The target is an Enterococcus protein with a type-2 EIIA domain, a module associated with bacterial sugar phosphotransferase systems. The site in question spans helices, strands and loops, and mixes hydrophobic side chains with polar and acidic ones.

Target sequence: MAQAKIISIGEMVATTTENILILFGKKATSVLKDYAVIQEFINEEAKIVPGMELKFGDQVYHVEKVGNAVEHNMHELSHVNISFNPIDEDKMISSMIYVKPYVFPKLSEGMMITYEE

The binder is a nanobody, with this starting sequence: EVQLVESGGGLVKPGGSLRLSCAASGFTFSIYVMAWFRQAPGKEREFVSAIREYGTTFYADSVKGRFTISRDNAKNSLYLQMNSLRAEDTAVYYCAATEDLAALQFEDKDLDYWGQGTLVTVSS

Predicted starting complex, target first:
Amino acid sequence: MAQAKIISIGEMVATTTENILILFGKKATSVLKDYAVIQEFINEEAKIVPGMELKFGDQVYHVEKVGNAVEHNMHELSHVNISFNPIDEDKMISSMIYVKPYVFPKLSEGMMITYEE
Amino acid sequence: EVQLVESGGGLVKPGGSLRLSCAASGFTFSIYVMAWFRQAPGKEREFVSAIREYGTTFYADSVKGRFTISRDNAKNSLYLQMNSLRAEDTAVYYCAATEDLAALQFEDKDLDYWGQGTLVTVSS
């Protein structure tokens, strides 16, 4: 079980209409920081697999699909894109994970993200 | 072969507007993050704007509120509407593409494809 703390929430995150969350670690440059949530792992880095439980505080999601770039991006940058939308199999994105339910989470600084093994 | 071909550059007075276009071919446009970068003479290439596959837009602070990025996946085309242009906007503007948003963290080093550029000159 990997856990990360939300360090900051970019000012543009709340205005998204596409139900996609961008997570980065503290290495993120200013280019994307306004559009992303910065996470800091308090223990081991996450390995994301299909069927895994993902929690934002007490808000529970399940991973339906994992893009093939996600493992590398998580290791290098603590980075993942999370889609809260139905999967379009013809338009799968390599850096994306797809989760259920299709509801964008409530987010706050200091909230814990839990990646359940 | 992948091609990104920019157009719409030119000479414009301060306060004016230009619309840049980028025609893309040779890859599945709809699953790529598309971006604009620019390079002024003697300076490093810098990020201007990006638009992800699903339409979320990103802007450098220097252009927020003045520039608008858009895409038309049916036409494999990327656009940049540039309003309230300033002398500091003078540069060669490049269209770029990447499968992975993370590439923008490292500016132009990791993007998959680049166009040849179109010159924008803002001068009285």
């Amino acid at each position: 079980m990997a856990q990360a703390k939300i360090i900051s929430i970019g000012e543009m995150v709340a205005t998204t209409t596409e139900n996609i969350l961008i997570l980065f670690g503290k290495k993120a440059t200013s280019v994307l920081k306004d559009y992303a949530v910065i996470q800091e792992f308090i223990n081991e880095e996450a390995k994301i697999v299909p069927g895994m439980e993902l929690k934002f505080g007490d808000q529970v999601y399940h991973v339906e699909k994992v893009g093939n770039a996600v493992e590398h991006n998580m290791h290098e940058l603590s980075h993942v894109n999370i889609s809260f939308n139905p999967i379009d199999e013809d338009k799968m994105i390599s850096s994306m994970i797809y989760v259920k339910p299709y509801v964008f989470p409530k987010l706050s600084e200091g909230m814990m993200i839990t990646y359940e093994e | 072969e992948v091609q990104l071909v920019e157009s719409g550059g030119g000479l414009v007075k301060p306060g004016g507007s230009l619309r840049l276009s980028c025609a893309a071919s040779g890859f599945t446009f709809s699953i790529y993050v598309m971006a604009w970068f620019r390079q002024a003479p003697g300076k490093e290439r810098e990020f201007v704007s990006a638009i992800r596959e699903y339409g979320t837009t990103f802007y450098a602070d220097s252009v927020k509120g003045r520039f608008t990025i858009s895409r038309d996946n049916a036409k494999n085309s990327l656009y940049l509407q540039m309003n309230s242009l300033r002398a500091e906007d003078t540069a060669v503007y490049y269209c770029a593409a990447t499968e992975d948003l993370a590439a923008l963290q490292f500016e132009d080093k990791d993007l998959d494809y680049w166009g040849q550029g179109t010159l924008v000159t803002v001068s009285s």

Residues are numbered sequentially along each chain, not by an antibody scheme. All structures and binding outcomes here are computer predictions, not measurements.

At the outset, the binder's CDR2 loop lays Tyr54 and Phe58 against hydrophobic target residues, while its Arg52 hydrogen-bonds to target Asn81. CDR3 meets target Ile22, Leu32, Asn73 and Leu77, among others. Each step alters the template, meaning the best design so far.

## Step 1: Positions 56 and 100

Serine in place of both Thr56 in CDR2 and Asp100 in CDR3 leaves predicted binding about the same. Thr56's hydrogen bond to target Glu18 fades to a glancing contact, and Asp100's bond to target Asn73 disappears. Neither bond seems essential. The template stays.

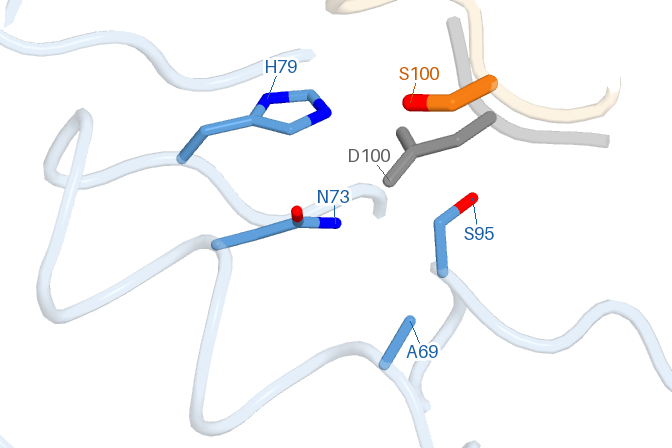
Serine (orange) in place of Asp100 (gray), with target Asn73, His79 and Ser95 (blue). These views use one predicted model apiece and draw its polar contacts as dashes; the text follows the consensus of the predictions, so the two can differ.

## Step 2: Positions 99 and 102

With histidine in place of Glu99 and leucine in place of Ala102, both in CDR3, the design roughly matches the template in silico. Position 99 loses a faint contact with target Ser94, and position 102 moves from target His79 to His72. The binder shifts, gaining contacts with target Thr29 but losing the bond to target Asn81. Gains and losses may cancel, and neither swap is kept.

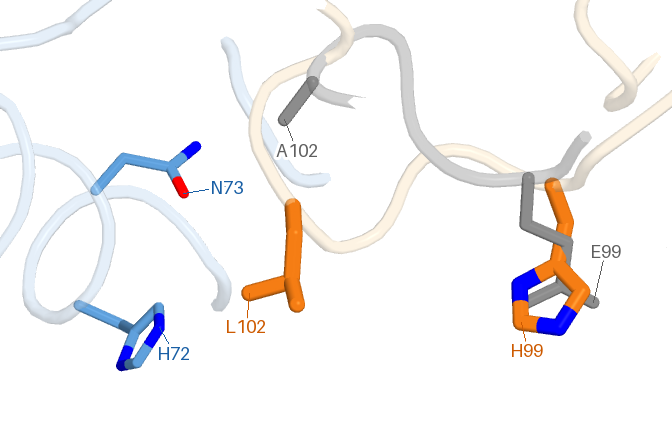
Leucine in place of Ala102 and histidine in place of Glu99 near target His72 and Asn73, with the old binder overlaid on the new pose.

## Step 3: Position 54

Asparagine in place of Tyr54 in CDR2 is predicted to diminish binding. The tyrosine ring rests against target Ile20, Ile93 and Met96, whereas asparagine only grazes target Glu18 and Ile20. A small polar amide is probably a poor partner for this hydrophobic patch, and the template is unchanged.

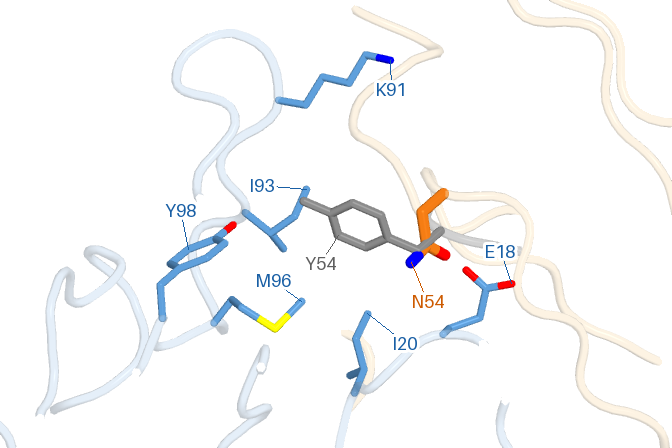
Asparagine in place of Tyr54, with target Glu18, Ile20, Ile93 and Met96.

## Step 4: Positions 54 and 57

Valine in place of Tyr54, together with alanine in place of Thr57, outperforms the template in silico. Valine gives up the ring's hydrophobic contacts and lies against target Glu18, while position 57 just brushes target Tyr35 before and after. These contacts do not explain the gain, and neither CDR2 swap can be credited alone. Both enter the template.

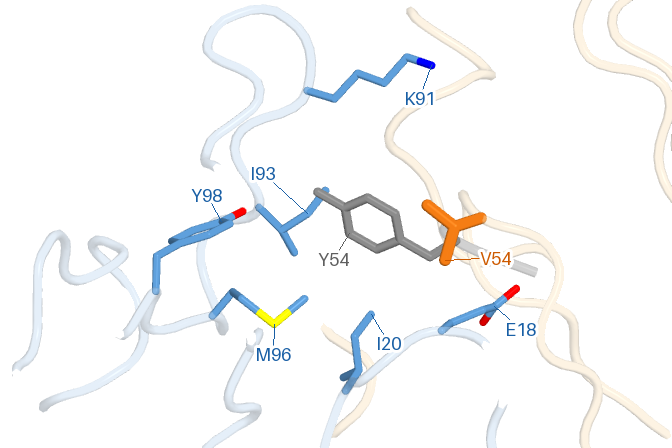
Valine in place of Tyr54, with target Glu18, Ile20, Ile93 and Met96.

## Step 5: Position 100

Asparagine in place of Asp100 makes no appreciable difference to predicted binding. The amide has nearly the shape of the acid and keeps the hydrogen bond to target Asn73, which suggests that the negative charge is dispensable. The template retains aspartate.

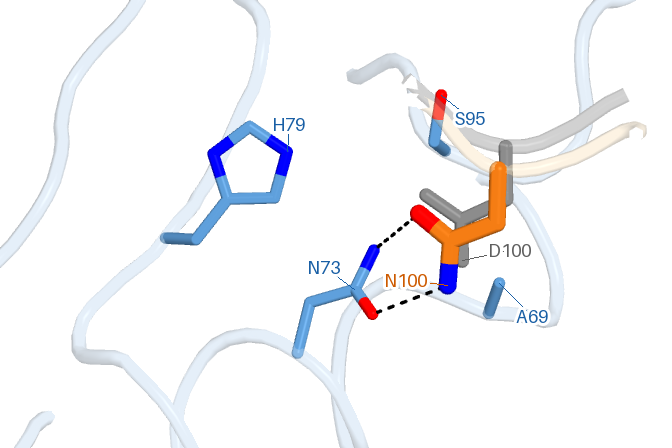
Asparagine in place of Asp100, with target Asn73, His79 and Ser95.

## Step 6: Position 59

With glycine in place of Tyr59 in CDR2, the nanobody is predicted to bind worse. A hydrogen bond from the binder's backbone to target Tyr35 gives way to a marginal contact. Glycine has the same backbone groups, but its flexibility may leave them less firmly positioned. Tyr59 stays.

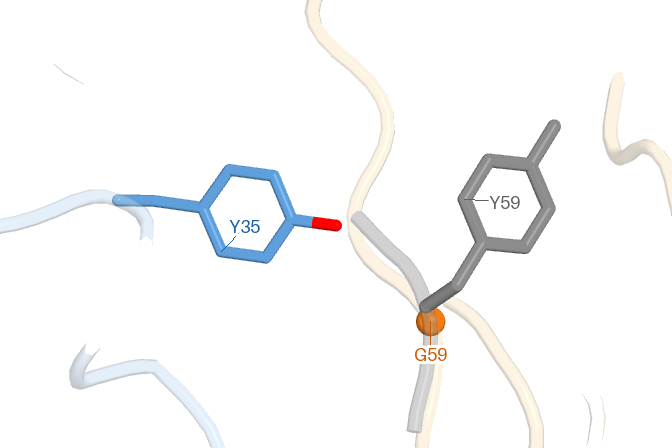
Glycine in place of Tyr59, beside target Tyr35.

## Step 7: Positions 52 and 54

Aspartate in place of Arg52 and glutamate in place of Val54 are predicted to diminish binding sharply. In the template, Arg52 lies along target Ile20 and bonds to Asn81, and Val54 touches target Glu18. The variant cannot be placed reliably on the target. Repulsion between the new acids and Glu18 is a plausible cause, though the swaps cannot be judged separately. Both are dropped.

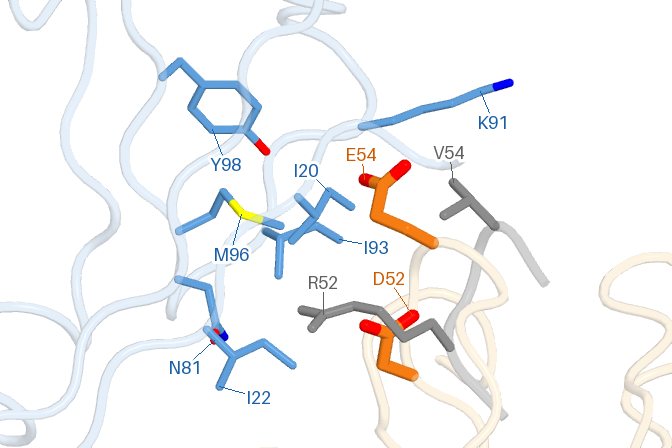
Glutamate in place of Val54 and aspartate in place of Arg52, with target Ile20, Asn81 and Met96.

## Step 8: Position 100

Threonine in place of Asp100 underperforms in silico. It trades the bond to target Asn73 for contact with target Ser95. That loss alone is an unlikely explanation, since the serine variant of step 1 tolerates it. The branched side chain may instead disturb CDR3, where binder Gln105 exchanges some of its partners. The template is unchanged.

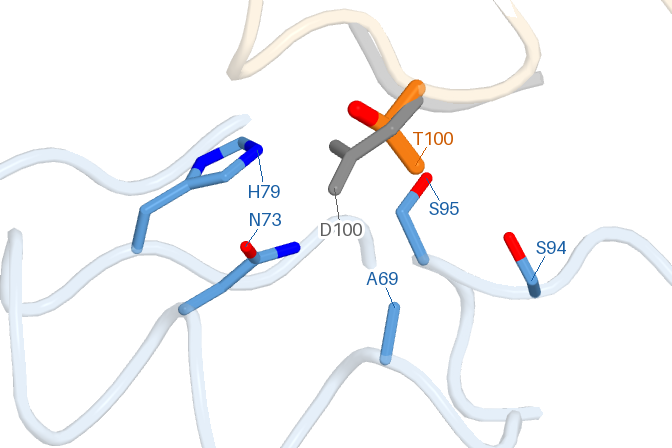
Threonine in place of Asp100, with target Asn73, Ser94 and Ser95.

## Step 9: Positions 52 and 99

A design with lysine in place of Arg52 and leucine in place of Glu99 is predicted to bind far worse. No dependable arrangement of the complex emerges. Lysine keeps the charge but lacks arginine's flat, hydrogen-bonding tip, which may matter beside target Ile20 and Asn81. Glu99 only skims target Ile93, Ser94 and Ser95, yet its replacement could also contribute. Neither swap is kept.

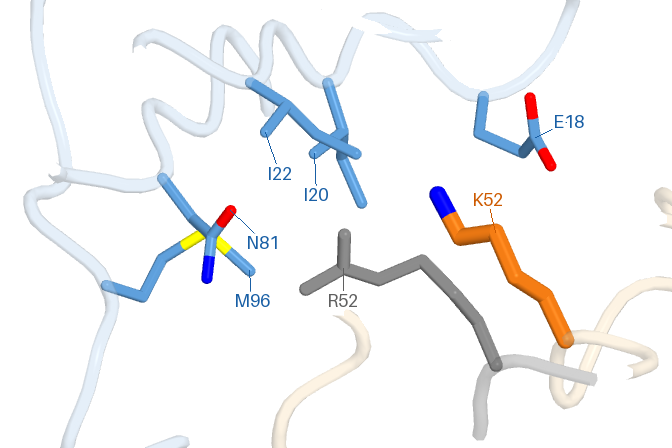
Lysine in place of Arg52, with target Glu18, Ile20 and Asn81.

## Step 10: Positions 102 and 105

Tyrosine in place of Ala102, combined with arginine in place of Gln105, underperforms by a wide margin in silico. In the template, Ala102 sits against target His79, while Gln105 touches target Phe24 and Ala28 and hydrogen-bonds to Thr29. The variant's position is too uncertain to show its contacts. Either larger side chain might crowd CDR3 off the surface, and both are discarded.

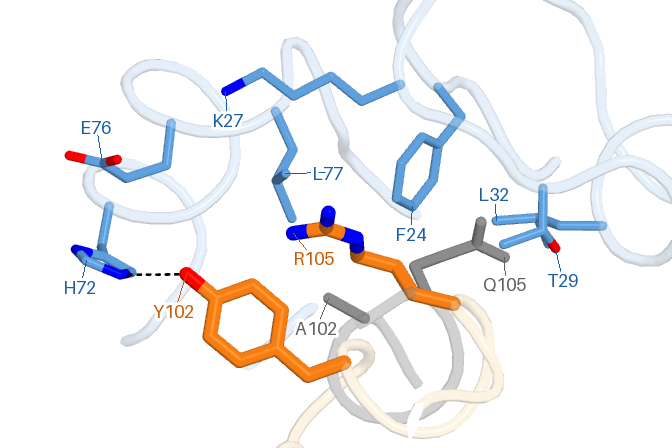
Arginine in place of Gln105 and tyrosine in place of Ala102, with target Phe24, Thr29, His72 and Leu77.

## Step 11: Position 106

Predicted binding holds steady with valine in place of Phe106 in CDR3. The phenyl ring leans on target Leu77, while the shorter valine finds no lasting partner. The ring's contact therefore seems to contribute little. The template keeps phenylalanine.

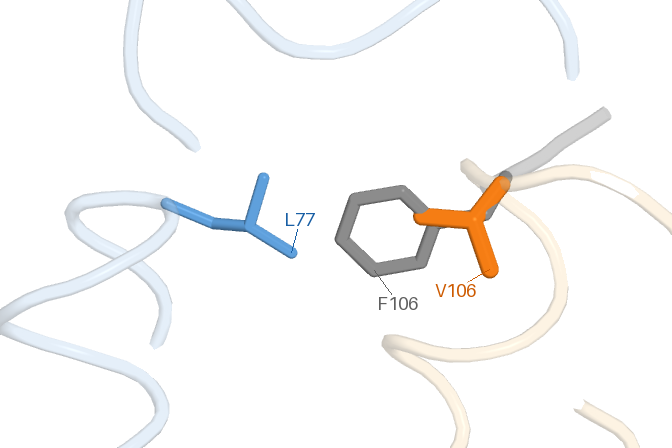
Valine in place of Phe106, with target Leu77.

## Step 12: Position 58

Isoleucine in place of Phe58 in CDR2 is predicted to boost binding. Phenylalanine touches target Ile22, Leu32 and Tyr35, of which isoleucine keeps only Tyr35. Elsewhere, binder Val54 reaches target Ile20, and binder Leu101 leaves target Leu32. Binder Gln105 gains a bond to the backbone of target Lys27 and contact with Leu77, giving up Phe24 and the side chain of Thr29. The smaller hydrophobic residue may let both loops settle more favorably. Ile58 joins the template.

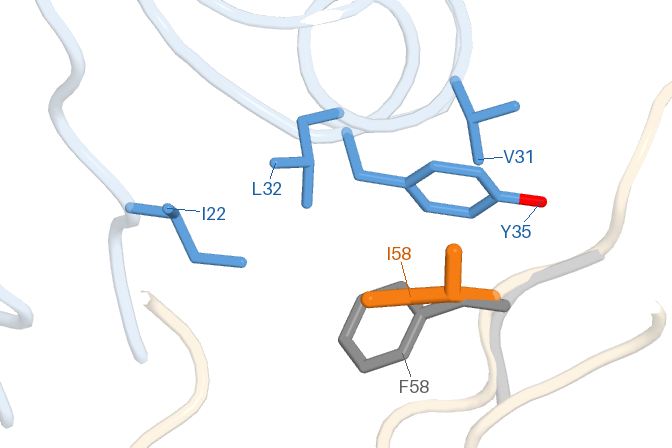
Isoleucine in place of Phe58, with target Ile22, Leu32 and Tyr35.

## Step 13: Position 106

With tryptophan in place of Phe106, the nanobody is predicted to bind better. Both rings rest on target Leu77, and Lys64 in the binder's framework now adds a salt bridge to target Glu11. Since valine and phenylalanine fare alike on the earlier template, the gain may reflect the indole's broader surface or a small adjustment across the interface. Trp106 is carried forward.

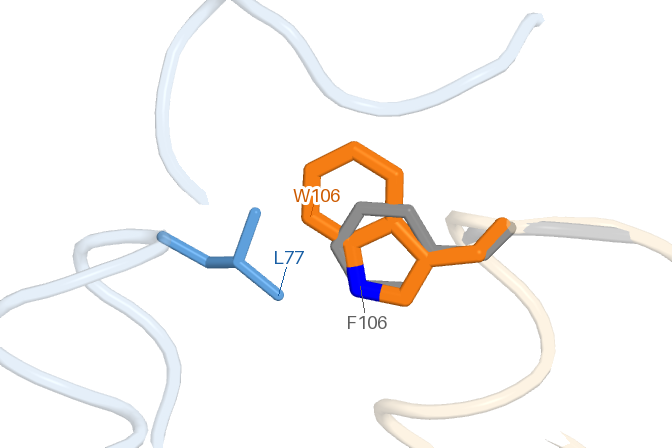
Tryptophan in place of Phe106, with target Leu77.

## Step 14: Positions 100 and 105

Glutamine in place of Asp100 and phenylalanine in place of Gln105 are predicted to diminish binding severely. The model finds no convincing placement for this variant. In the template, Asp100 bonds to target Asn73 and Gln105 to the target backbone at Lys27 and Thr29. A phenyl ring cannot make such bonds, which casts suspicion on position 105, though the paired swaps leave the cause open. The template stands.

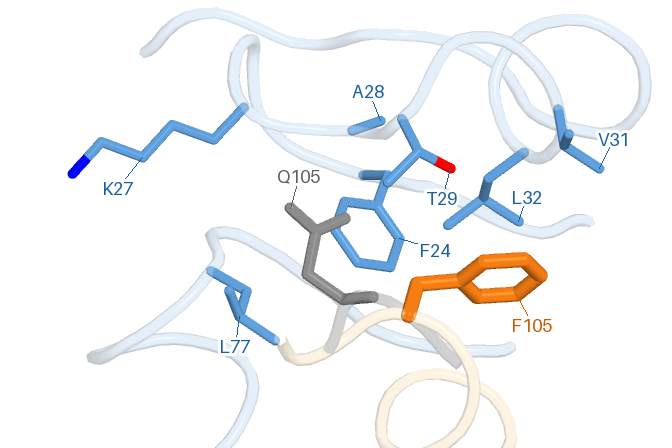
Phenylalanine in place of Gln105, with target Lys27, Ala28, Thr29 and Leu77.

## Step 15: Position 105

Glutamate in place of Gln105 greatly underperforms in silico. It looks well seated, touching target Phe24 and Ala28 and hydrogen-bonding to Thr29 and the backbone of Leu32. However, it loses Leu77 and the bond to the Lys27 backbone, and binder Lys64 loses its bridge to target Glu11. A carboxylate cannot donate a hydrogen bond as an amide can, and stripping water from its charge may cost more than the new contacts repay. Gln105 stays.

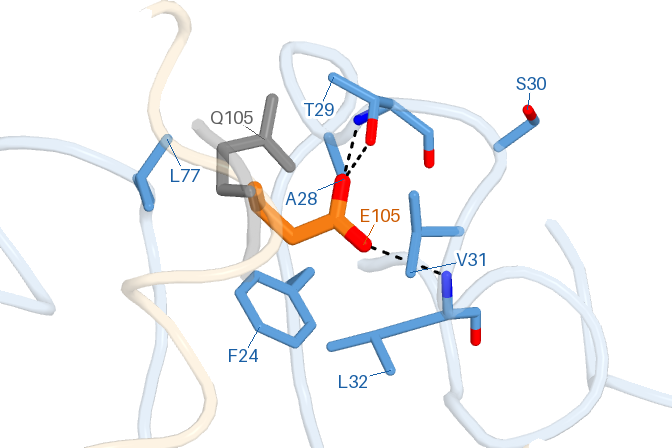
Glutamate in place of Gln105, with target Phe24, Ala28, Thr29 and Leu32.

## The resulting design

The best design is the template from step 13, carrying Val54, Ala57, Ile58 and Trp106. It is predicted to bind far better than the starting nanobody, with moderate confidence in the modelled interface.

Final sequence: EVQLVESGGGLVKPGGSLRLSCAASGFTFSIYVMAWFRQAPGKEREFVSAIREVGTAIYADSVKGRFTISRDNAKNSLYLQMNSLRAEDTAVYYCAATEDLAALQWEDKDLDYWGQGTLVTVSS

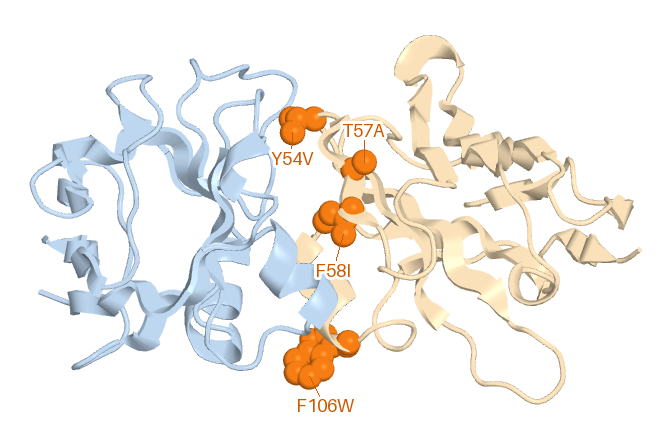
The final complex, with the target pale blue, the binder pale orange and the side chains changed from the start as orange spheres.

## What the target wants

In CDR3, the predictions favor a neutral amide at position 105, bonding to the target backbone at Lys27 and Thr29, and tryptophan at 106 against target Leu77. In CDR2, they favor keeping Arg52 beside target Asn81 and Tyr59 beside target Tyr35, with compact hydrophobic residues nearby: isoleucine at 58, and valine at 54 paired with alanine at 57. Binder Phe47, Leu101 and Leu104 supply further hydrophobic contacts, though no swap tests them. Position 100 tolerates asparagine, or serine alongside Ser56.

The predictions disfavor glutamate at 105 strongly, and also asparagine at 54, glycine at 59 and threonine at 100. Evidence from paired swaps adds caution against acids at 52 and 54, lysine at 52, and arginine or phenylalanine at 105. On this surface, suitable chemistry appears to matter more than the sheer extent of contact.